Client: Which surface of the target, a DUF4142 domain-containing protein from Pseudomonadota, does this 69-residue minibinder cover?

Target: MRRMAMIAVTVLLAGPAAAQSVGEKTGVNSLIGVSPSTADFVSQAGISDLFEIQTSRLAAERSDAATKAYAQQMITDHEKTTAEMKAMVQGGKVQATLPTALDSAHQGKLDSLKGLQGDAFTKQYHGDQVKAHKDAVDLFQRYAKGGDNPDLKAWAAKTQPALEHHLKMAQDLDT

Starting binder: MTLEELLARIRRAEGDPDRSEYYDAIVMLVFETRRSRDDPEKRARYRDQLFDVAEALGEDPEDYRPLDR

The two are predicted to dock like this:
């Protein structure tokens, strides 16, 4: 009685790809160090880039000299990572869809920043940057280790040092 | 890459530095200025280097002048 007819039903209802996506959306994959799917990686990395670019455009206009220079670097670097991901998707190396809009959580953070000025803006921007880059480093580390697309996995590994440098700069800004 | 290595790349246009490397150098120079609060000679040198980087980037150096505090 070791092999019941229910095995086929279980596979149909909770396939490996669906379970991996649920683990990613709930944060369980991050907690246990499991890679996202290629689709979830591109979605999250693309949203991260949109968030970095849009919040940093505000900081470039609203913040002090150090934060302004940091923000310009974030715009430059995250536009480059988006362009690189787009090239891999359009070139057929990566089967995924790049996001064109923030999710509700990142949009809420952007809207909160838009309502701030001066030191209040800059302090919240610094904290948001530390959190966003911790999340990005974790995402890229997991995909670089366990990602299932070889080209994107290699790209994640190549890109990770720049994100770690961004995190260090953000931490130094945040005191 | 160290600040010295990055400045050398920018000064000689070695490896054709991109805008990101210029901004990275400016950020590093602002931090080194903050760390050199009690050394006027170092602060003046870092300010001059920061101005050179901003000018090479095609931007107004005054936009990036570190505060004395």
């Amino acid at each position: 009685m070791r092999r019941m007819a229910m095995i086929a039903v279980t596979v149909l209802l909770a396939g490996p790809a669906a379970a991996q996506s649920v683990g990613e959306k709930t944060g369980v994959n991050s907690l246990i160090g499991v890679s996202p799917s290629t689709a979830d990686f591109v979605s999250q990395a693309g949203i991260s880039d949109l968030f970095e670019i849009q919040t940093s455009r505000l900081a470039a206009e609203r913040s002090d000299a150090a934060t302004k220079a940091y923000a310009q670097q974030m715009i430059t670097d995250h536009e480059k990572t988006t362009a690189e991901m787009k090239a891999m998707v359009q070139g057929g190396k990566v089967q995924a869809t790049l996001p064109t809009a923030l999710d509700s959580a990142h949009q809420g953070k952007l809207d909160s920043l838009k309502g701030l000025q001066g030191d209040a803006f800059t302090k919240q921007y610094h904290g948001d940057q530390v959190k966003a880059h911790k999340d990005a480093v974790d995402l890229f580390q997991r995909y670089a280790k366990g990602g299932d697309n070889p080209d994107l996995k290699a790209w994640a590994a190549k890109t990770q040092p720049a994100l770690e440098h961004h995190l260090k700069m953000a931490q130094d800004l945040d005191t | 890459m160290t600040l010295e290595e990055l400045l050398a790349r920018i000064r000689r246009a070695e490896g054709d530095p991109d805008r990101s490397e210029y901004y990275d150098a400016i950020v590093m120079l602002v931090f080194e200025t903050r760390r050199s609060r009690d050394d006027p000679e170092k602060r003046a040198r870092y300010r001059d280097q920061l101005f050179d980087v901003a000018e090479a980037l095609g931007e107004d150096p005054e936009d990036y002048r570190p505060l004395d505090r």

Consultant: A mostly helical patch. One stretch of the target runs from the small Ala65, Ala66 and Ala69 to the polar Gln72, Gln73, Thr76 and Asp77. Another supplies His165, Met169, Asp172 and Leu173. The binder lays its second helix across them, with a loop alongside. All structures here, and all verdicts on whether an edit helps, hurts or preserves binding, are computed rather than measured.

Client: Does Y23R make this a weaker binder of the target?

Consultant: Yes, it is predicted to be far weaker. The binder's Tyr23, on the second helix, rests against the target's Gln72 and Gln73. With arginine there, no reliable bound arrangement emerges. A flexible, charged chain may be a poor substitute for a flat ring lying along those glutamines.

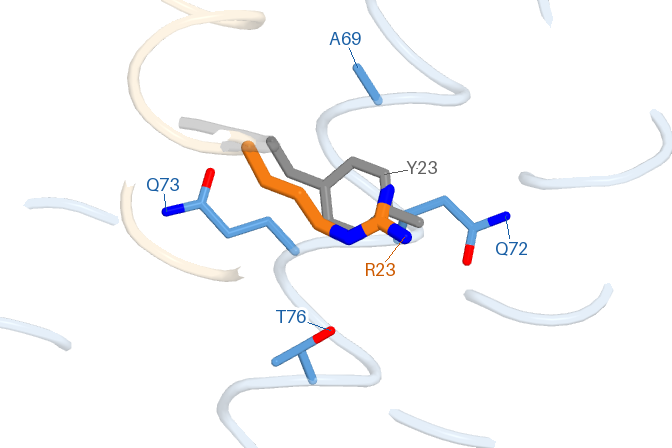
Y23R laid onto the earlier pose near target Ala69, Gln72, Gln73 and Thr76, with the old side chain gray, the new one orange and target residues blue. Throughout, dashed lines are the polar contacts of just the one model drawn; the text follows the consensus of the predictions, so the two can differ.

Client: I'm worried Y23F might wreck binding. Should I be?

Consultant: Yes, binding is predicted to worsen sharply. Phenylalanine keeps the ring that meets the target's Gln72 and Gln73, yet the binder's placement becomes uncertain. Only the hydroxyl is missing, so it seems to matter, although Tyr23 shows no hydrogen bond to the target that would explain why.

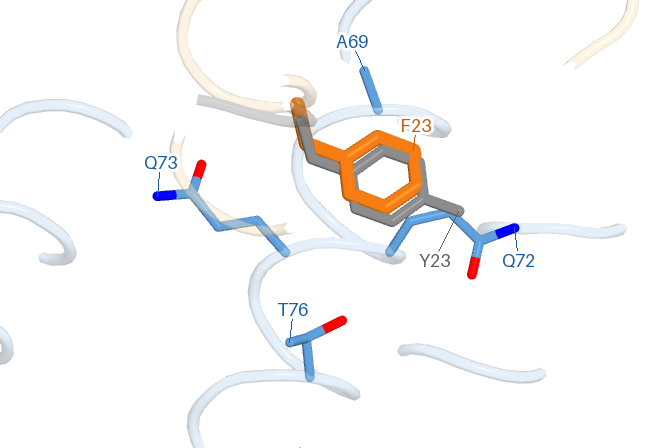
Y23F beside target Ala69, Gln72, Gln73 and Thr76.

Client: Weaker or stronger: the binder with V53I?

Consultant: Stronger, by prediction, and it becomes the running best. Position 53 is on the binder's third helix, and neither valine nor isoleucine makes lasting contact with the target. The interface doesn't explain the gain; perhaps the extra carbon improves the binder's own packing.

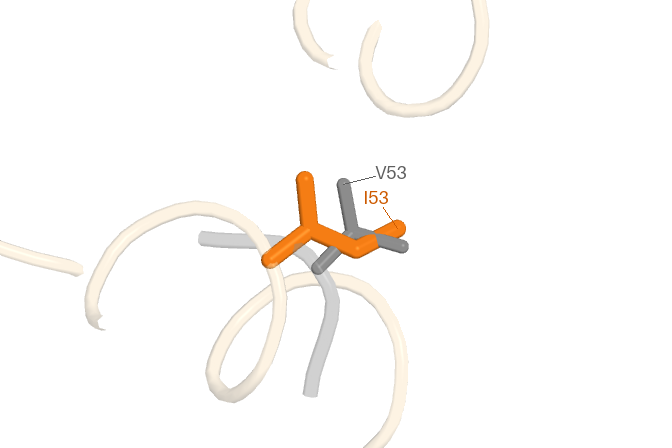
V53I, with no target residue close enough to be drawn.

Client: Might the D63L+Y64M variant be expected to bind more poorly?

Consultant: Yes, much poorer binding is expected. Both positions are in the binder's loop, where Asp63 grazes the target's Ala65 and Lys68, and Tyr64 lies against Lys68 and Ala69. The variant has no dependable placement. It loses both a negative charge near a lysine and an aromatic ring, and either could be responsible.

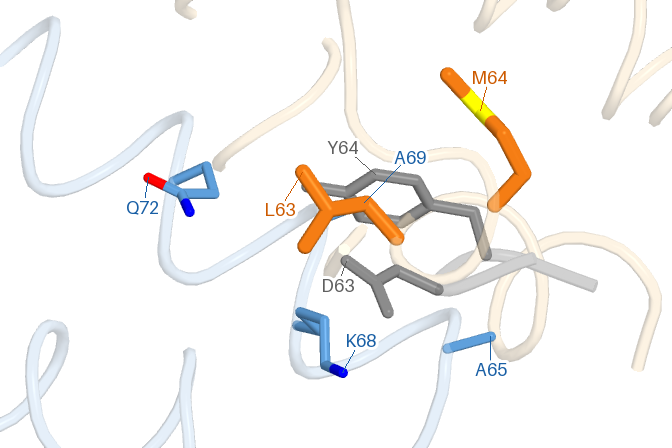
D63L+Y64M laid onto the earlier pose near target Ala65, Lys68, Ala69 and Gln72.

Client: Does F31D+Y64F weaken binding?

Consultant: Yes, greatly, according to the prediction, and how the two proteins meet becomes unclear. The binder's Phe31, on the second helix, covers the target's Asp172 and Leu173. Aspartate there would remove nonpolar cover from the leucine and bring like charges together. That is a plausible cause, but binder Tyr64 loses its hydroxyl at the same time.

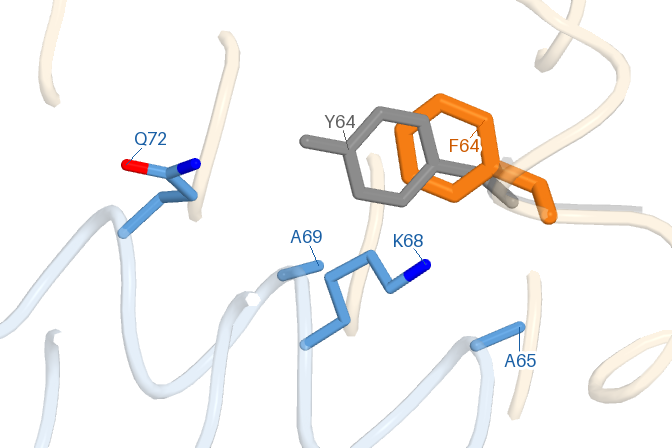
The Y64F edit laid onto the earlier pose near target Ala65, Lys68, Ala69 and Gln72.

Client: Should I worry that D24E might ruin binding?

Consultant: No, it should enhance predicted binding greatly. On the binder's second helix, Asp24 touches the target's Gln73, His165 and Met169 and hydrogen-bonds to His165. Glutamate keeps that bond and adds one to Gln73. The charge is the same, so the likely benefit is reach: an extra methylene lets the carboxylate bridge both helical stretches of the target. D24E joins V53I in the running best.

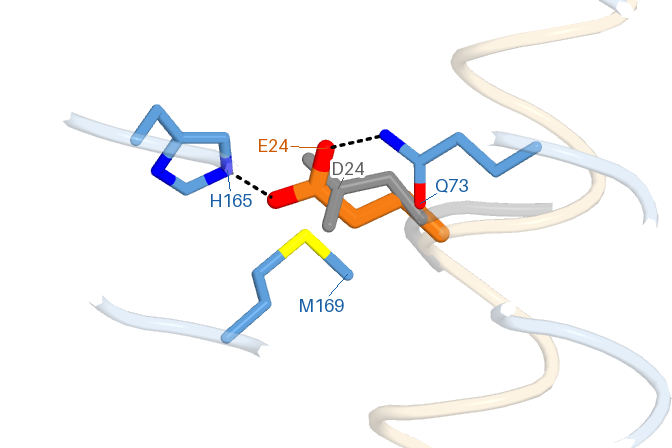
D24E among target Gln73, His165 and Met169.

Client: Is the binder weaker or stronger with V27F+V30I?

Consultant: Stronger, as modelled. Both sit on the second helix. The binder's Val27 touches the target's Ala69, Tyr70 and Met169; phenylalanine gives up Ala69 but reaches Leu173. Ile30 covers the target's Ala65 and Ala66, as the valine does. Elsewhere, binder Asp63 settles against target Lys68, while binder Tyr23 loses a contact with Ala69. Larger nonpolar side chains probably fill this hydrophobic area better, though neither edit can be credited alone. Both are carried forward.

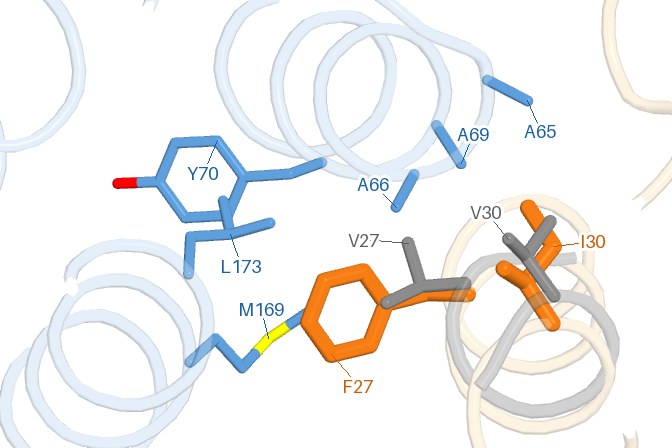
V27F+V30I against target Ala65, Ala66, Ala69, Tyr70, Met169 and Leu173.

Client: Would you expect the I26F+Y64V variant to bind more poorly?

Consultant: Yes, far more poorly, with no convincing complex predicted. The binder's Ile26, on the second helix, and Tyr64 both lean on the target's Ala69. Phenylalanine may crowd that spot, while valine may be too short to replace the tyrosine against Lys68. The two effects can't be separated.

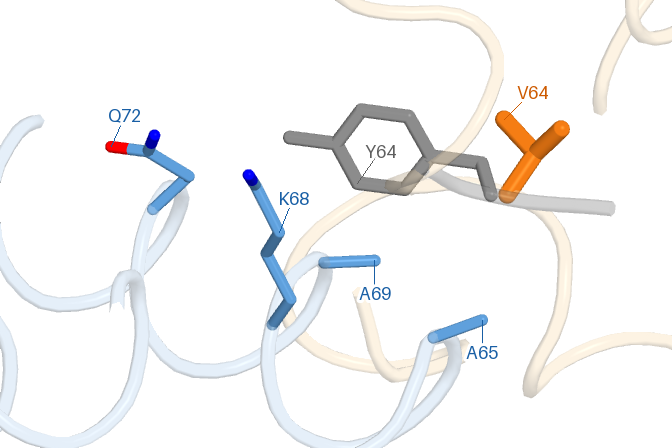
The Y64V edit laid onto the earlier pose near target Ala65, Lys68, Ala69 and Gln72.

Client: Does Y23T+F27V make it a weaker binder?

Consultant: Yes, much weaker in the prediction, and its position on the target is unresolved. The binder loses the ring against the target's Gln72 and Gln73, and the ring against Tyr70, Met169 and Leu173. Earlier designs dock with Val27, which casts suspicion on Thr23, but this variant doesn't isolate it.

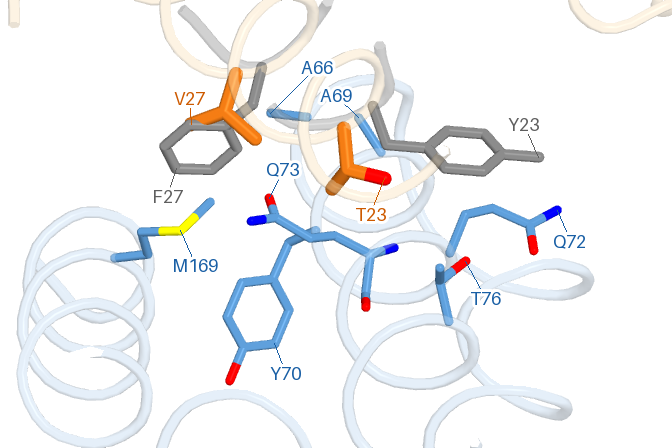
Y23T+F27V laid onto the earlier pose near target Ala66, Ala69, Tyr70, Gln72, Gln73, Thr76 and Met169.

Client: I'm worried about what E59K does to binding. Should I be?

Consultant: Yes, binding is predicted to fall steeply. Glu59, in the binder's loop, hydrogen-bonds to the target's Gln72; with lysine, no trustworthy binding mode appears. Lysine cannot accept a hydrogen bond as the carboxylate does, and its positive charge may be unwelcome near the target's Lys68.

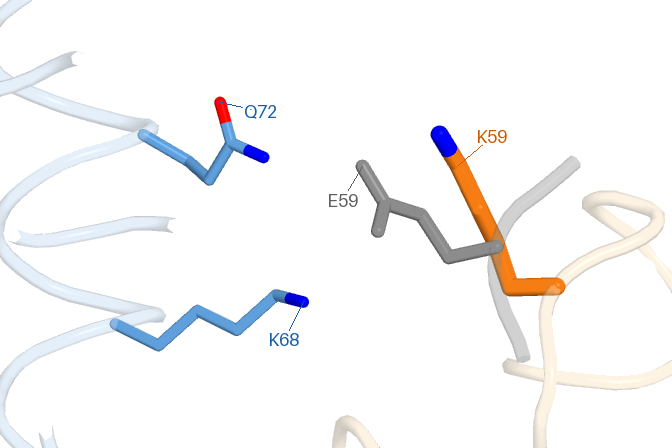
E59K laid onto the earlier pose near target Lys68 and Gln72.

Client: Weaker or stronger with F27H?

Consultant: Weaker, by prediction. The binder's His27 still touches the target's Met169 and Leu173 and forms a hydrogen bond to the backbone of Ala66, but loses phenylalanine's contact with Tyr70. Binder Arg34 gains a salt bridge to target Asp64, while binder Phe31 parts from Asp172. The new polar contacts apparently don't repay having a smaller, more polar ring in a hydrophobic spot.

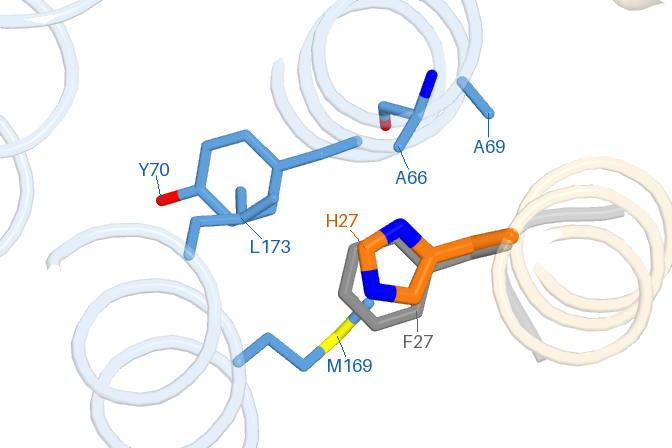
F27H beside target Ala66, Ala69, Tyr70, Met169 and Leu173.

Client: Might the F27P+R34Y variant bind more poorly?

Consultant: Yes, far poorer binding is expected, and the model cannot place it with confidence. Proline removes the binder's ring from the target's Tyr70, Met169 and Leu173, and probably distorts the second helix, since it lacks a backbone amide hydrogen. The binder's Arg34, further along that helix, only brushes target Asp64 and Ala66, but its replacement could contribute too.

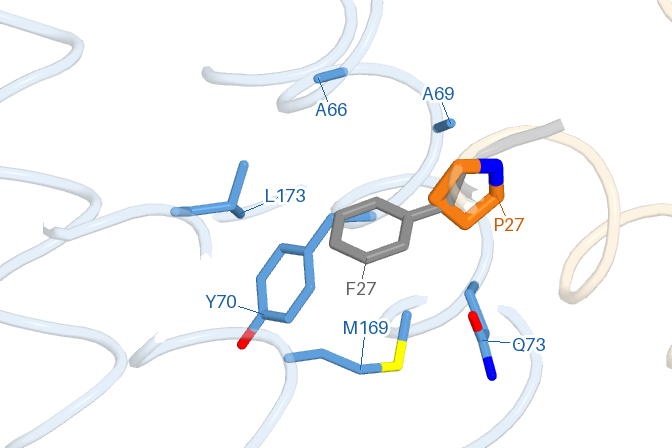
The F27P edit laid onto the earlier pose near target Ala66, Ala69, Tyr70, Gln73, Met169 and Leu173.

Client: Does R19G weaken the binder's hold on the target?

Consultant: Yes, the predicted loss is large. The binder's Arg19 only skims the target's Thr76, and glycine makes no lasting contact, but the changes spread. The backbone of binder Asp18 now hydrogen-bonds to Thr76. In the loop, Glu59 takes over the salt bridge to target Lys68 from Asp63, and Tyr64 shifts from Lys68 toward Ala65. Glycine may loosen the second helix and so alter how the binder sits.

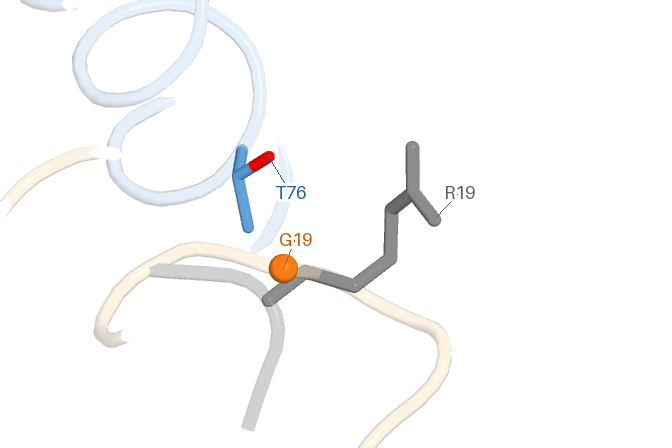
R19G near target Thr76.

Client: Should I fear that Y23S+D63L wrecks binding?

Consultant: Yes, binding is predicted to be much worse. The binder's Ser23 still touches the target's Gln72 and Gln73, though it has far less surface to offer. Leu63 stays against target Lys68 but cannot form aspartate's salt bridge. Binder Tyr64 also loses Lys68 and Ala69, while Ser20 gains contact with Thr76. Either edit could cause the drop; touching the same residues evidently isn't enough.

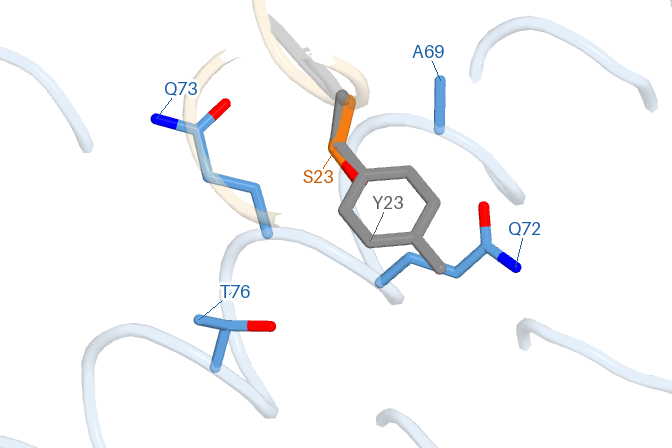
The Y23S edit beside target Ala69, Gln72, Gln73 and Thr76.

Client: Weaker or stronger: the binder with S20Y?

Consultant: Much weaker, as computed. The binder's Ser20, early in the second helix, hydrogen-bonds to the target's Asp77. Tyrosine spreads over Gln73, Thr76 and Asp77 but loses that bond. This polar spot seems to suit a short, well-placed hydroxyl better than added bulk.

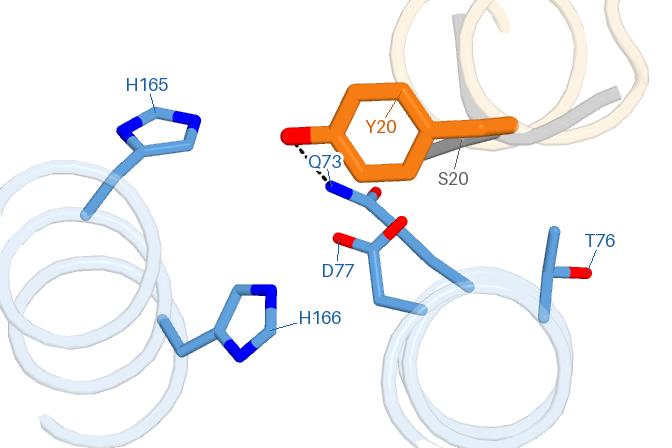
S20Y near target Gln73, Thr76, Asp77, His165 and His166.

Client: Which design comes out best overall?

Consultant: The one with D24E+V27F+V30I+V53I. It is predicted to bind far better than the starting design, and its interface is modelled with confidence.

Final binder: MTLEELLARIRRAEGDPDRSEYYEAIFMLIFETRRSRDDPEKRARYRDQLFDIAEALGEDPEDYRPLDR

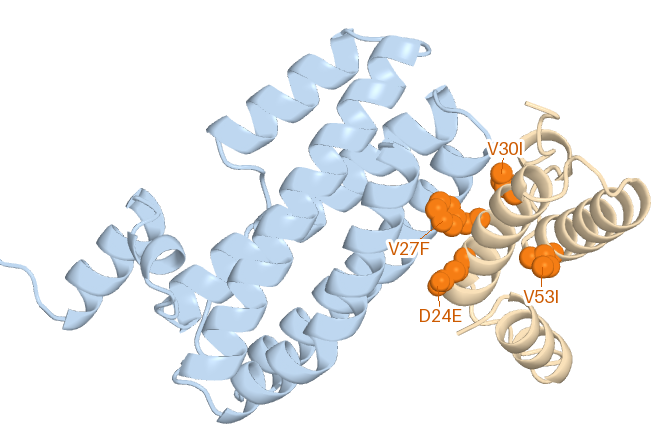
The whole final complex, with the target pale blue, the binder pale orange and the side chains that differ from the start as orange spheres.

Client: So what does this target want from a binder?

Consultant: The predictions favor a helix with a nonpolar face and precisely placed polar groups. The binder's Phe27 lies against target Tyr70, Met169 and Leu173, flanked by Ile26 and Ile30 over the alanines and Phe31 over Asp172 and Leu173. At the polar end, they favor binder Glu24 bridging target Gln73 and His165, a small Ser20 bonding to Asp77, and specifically tyrosine at 23 against the glutamines.

In the binder's loop, the best design holds Glu59 at target Gln72, Asp63 at Lys68, and Tyr64 over Lys68 and Ala69. Away from the interface, isoleucine is favored at 53. The evidence for binder positions 26, 30, 31, 63 and 64 is less direct, since they change only in pairs.

The predictions argue against replacing the binder's Tyr23, even with phenylalanine, and against bulk at 20, a polar ring at 27, a positive charge at 59, and glycine or probably proline in the binding helix.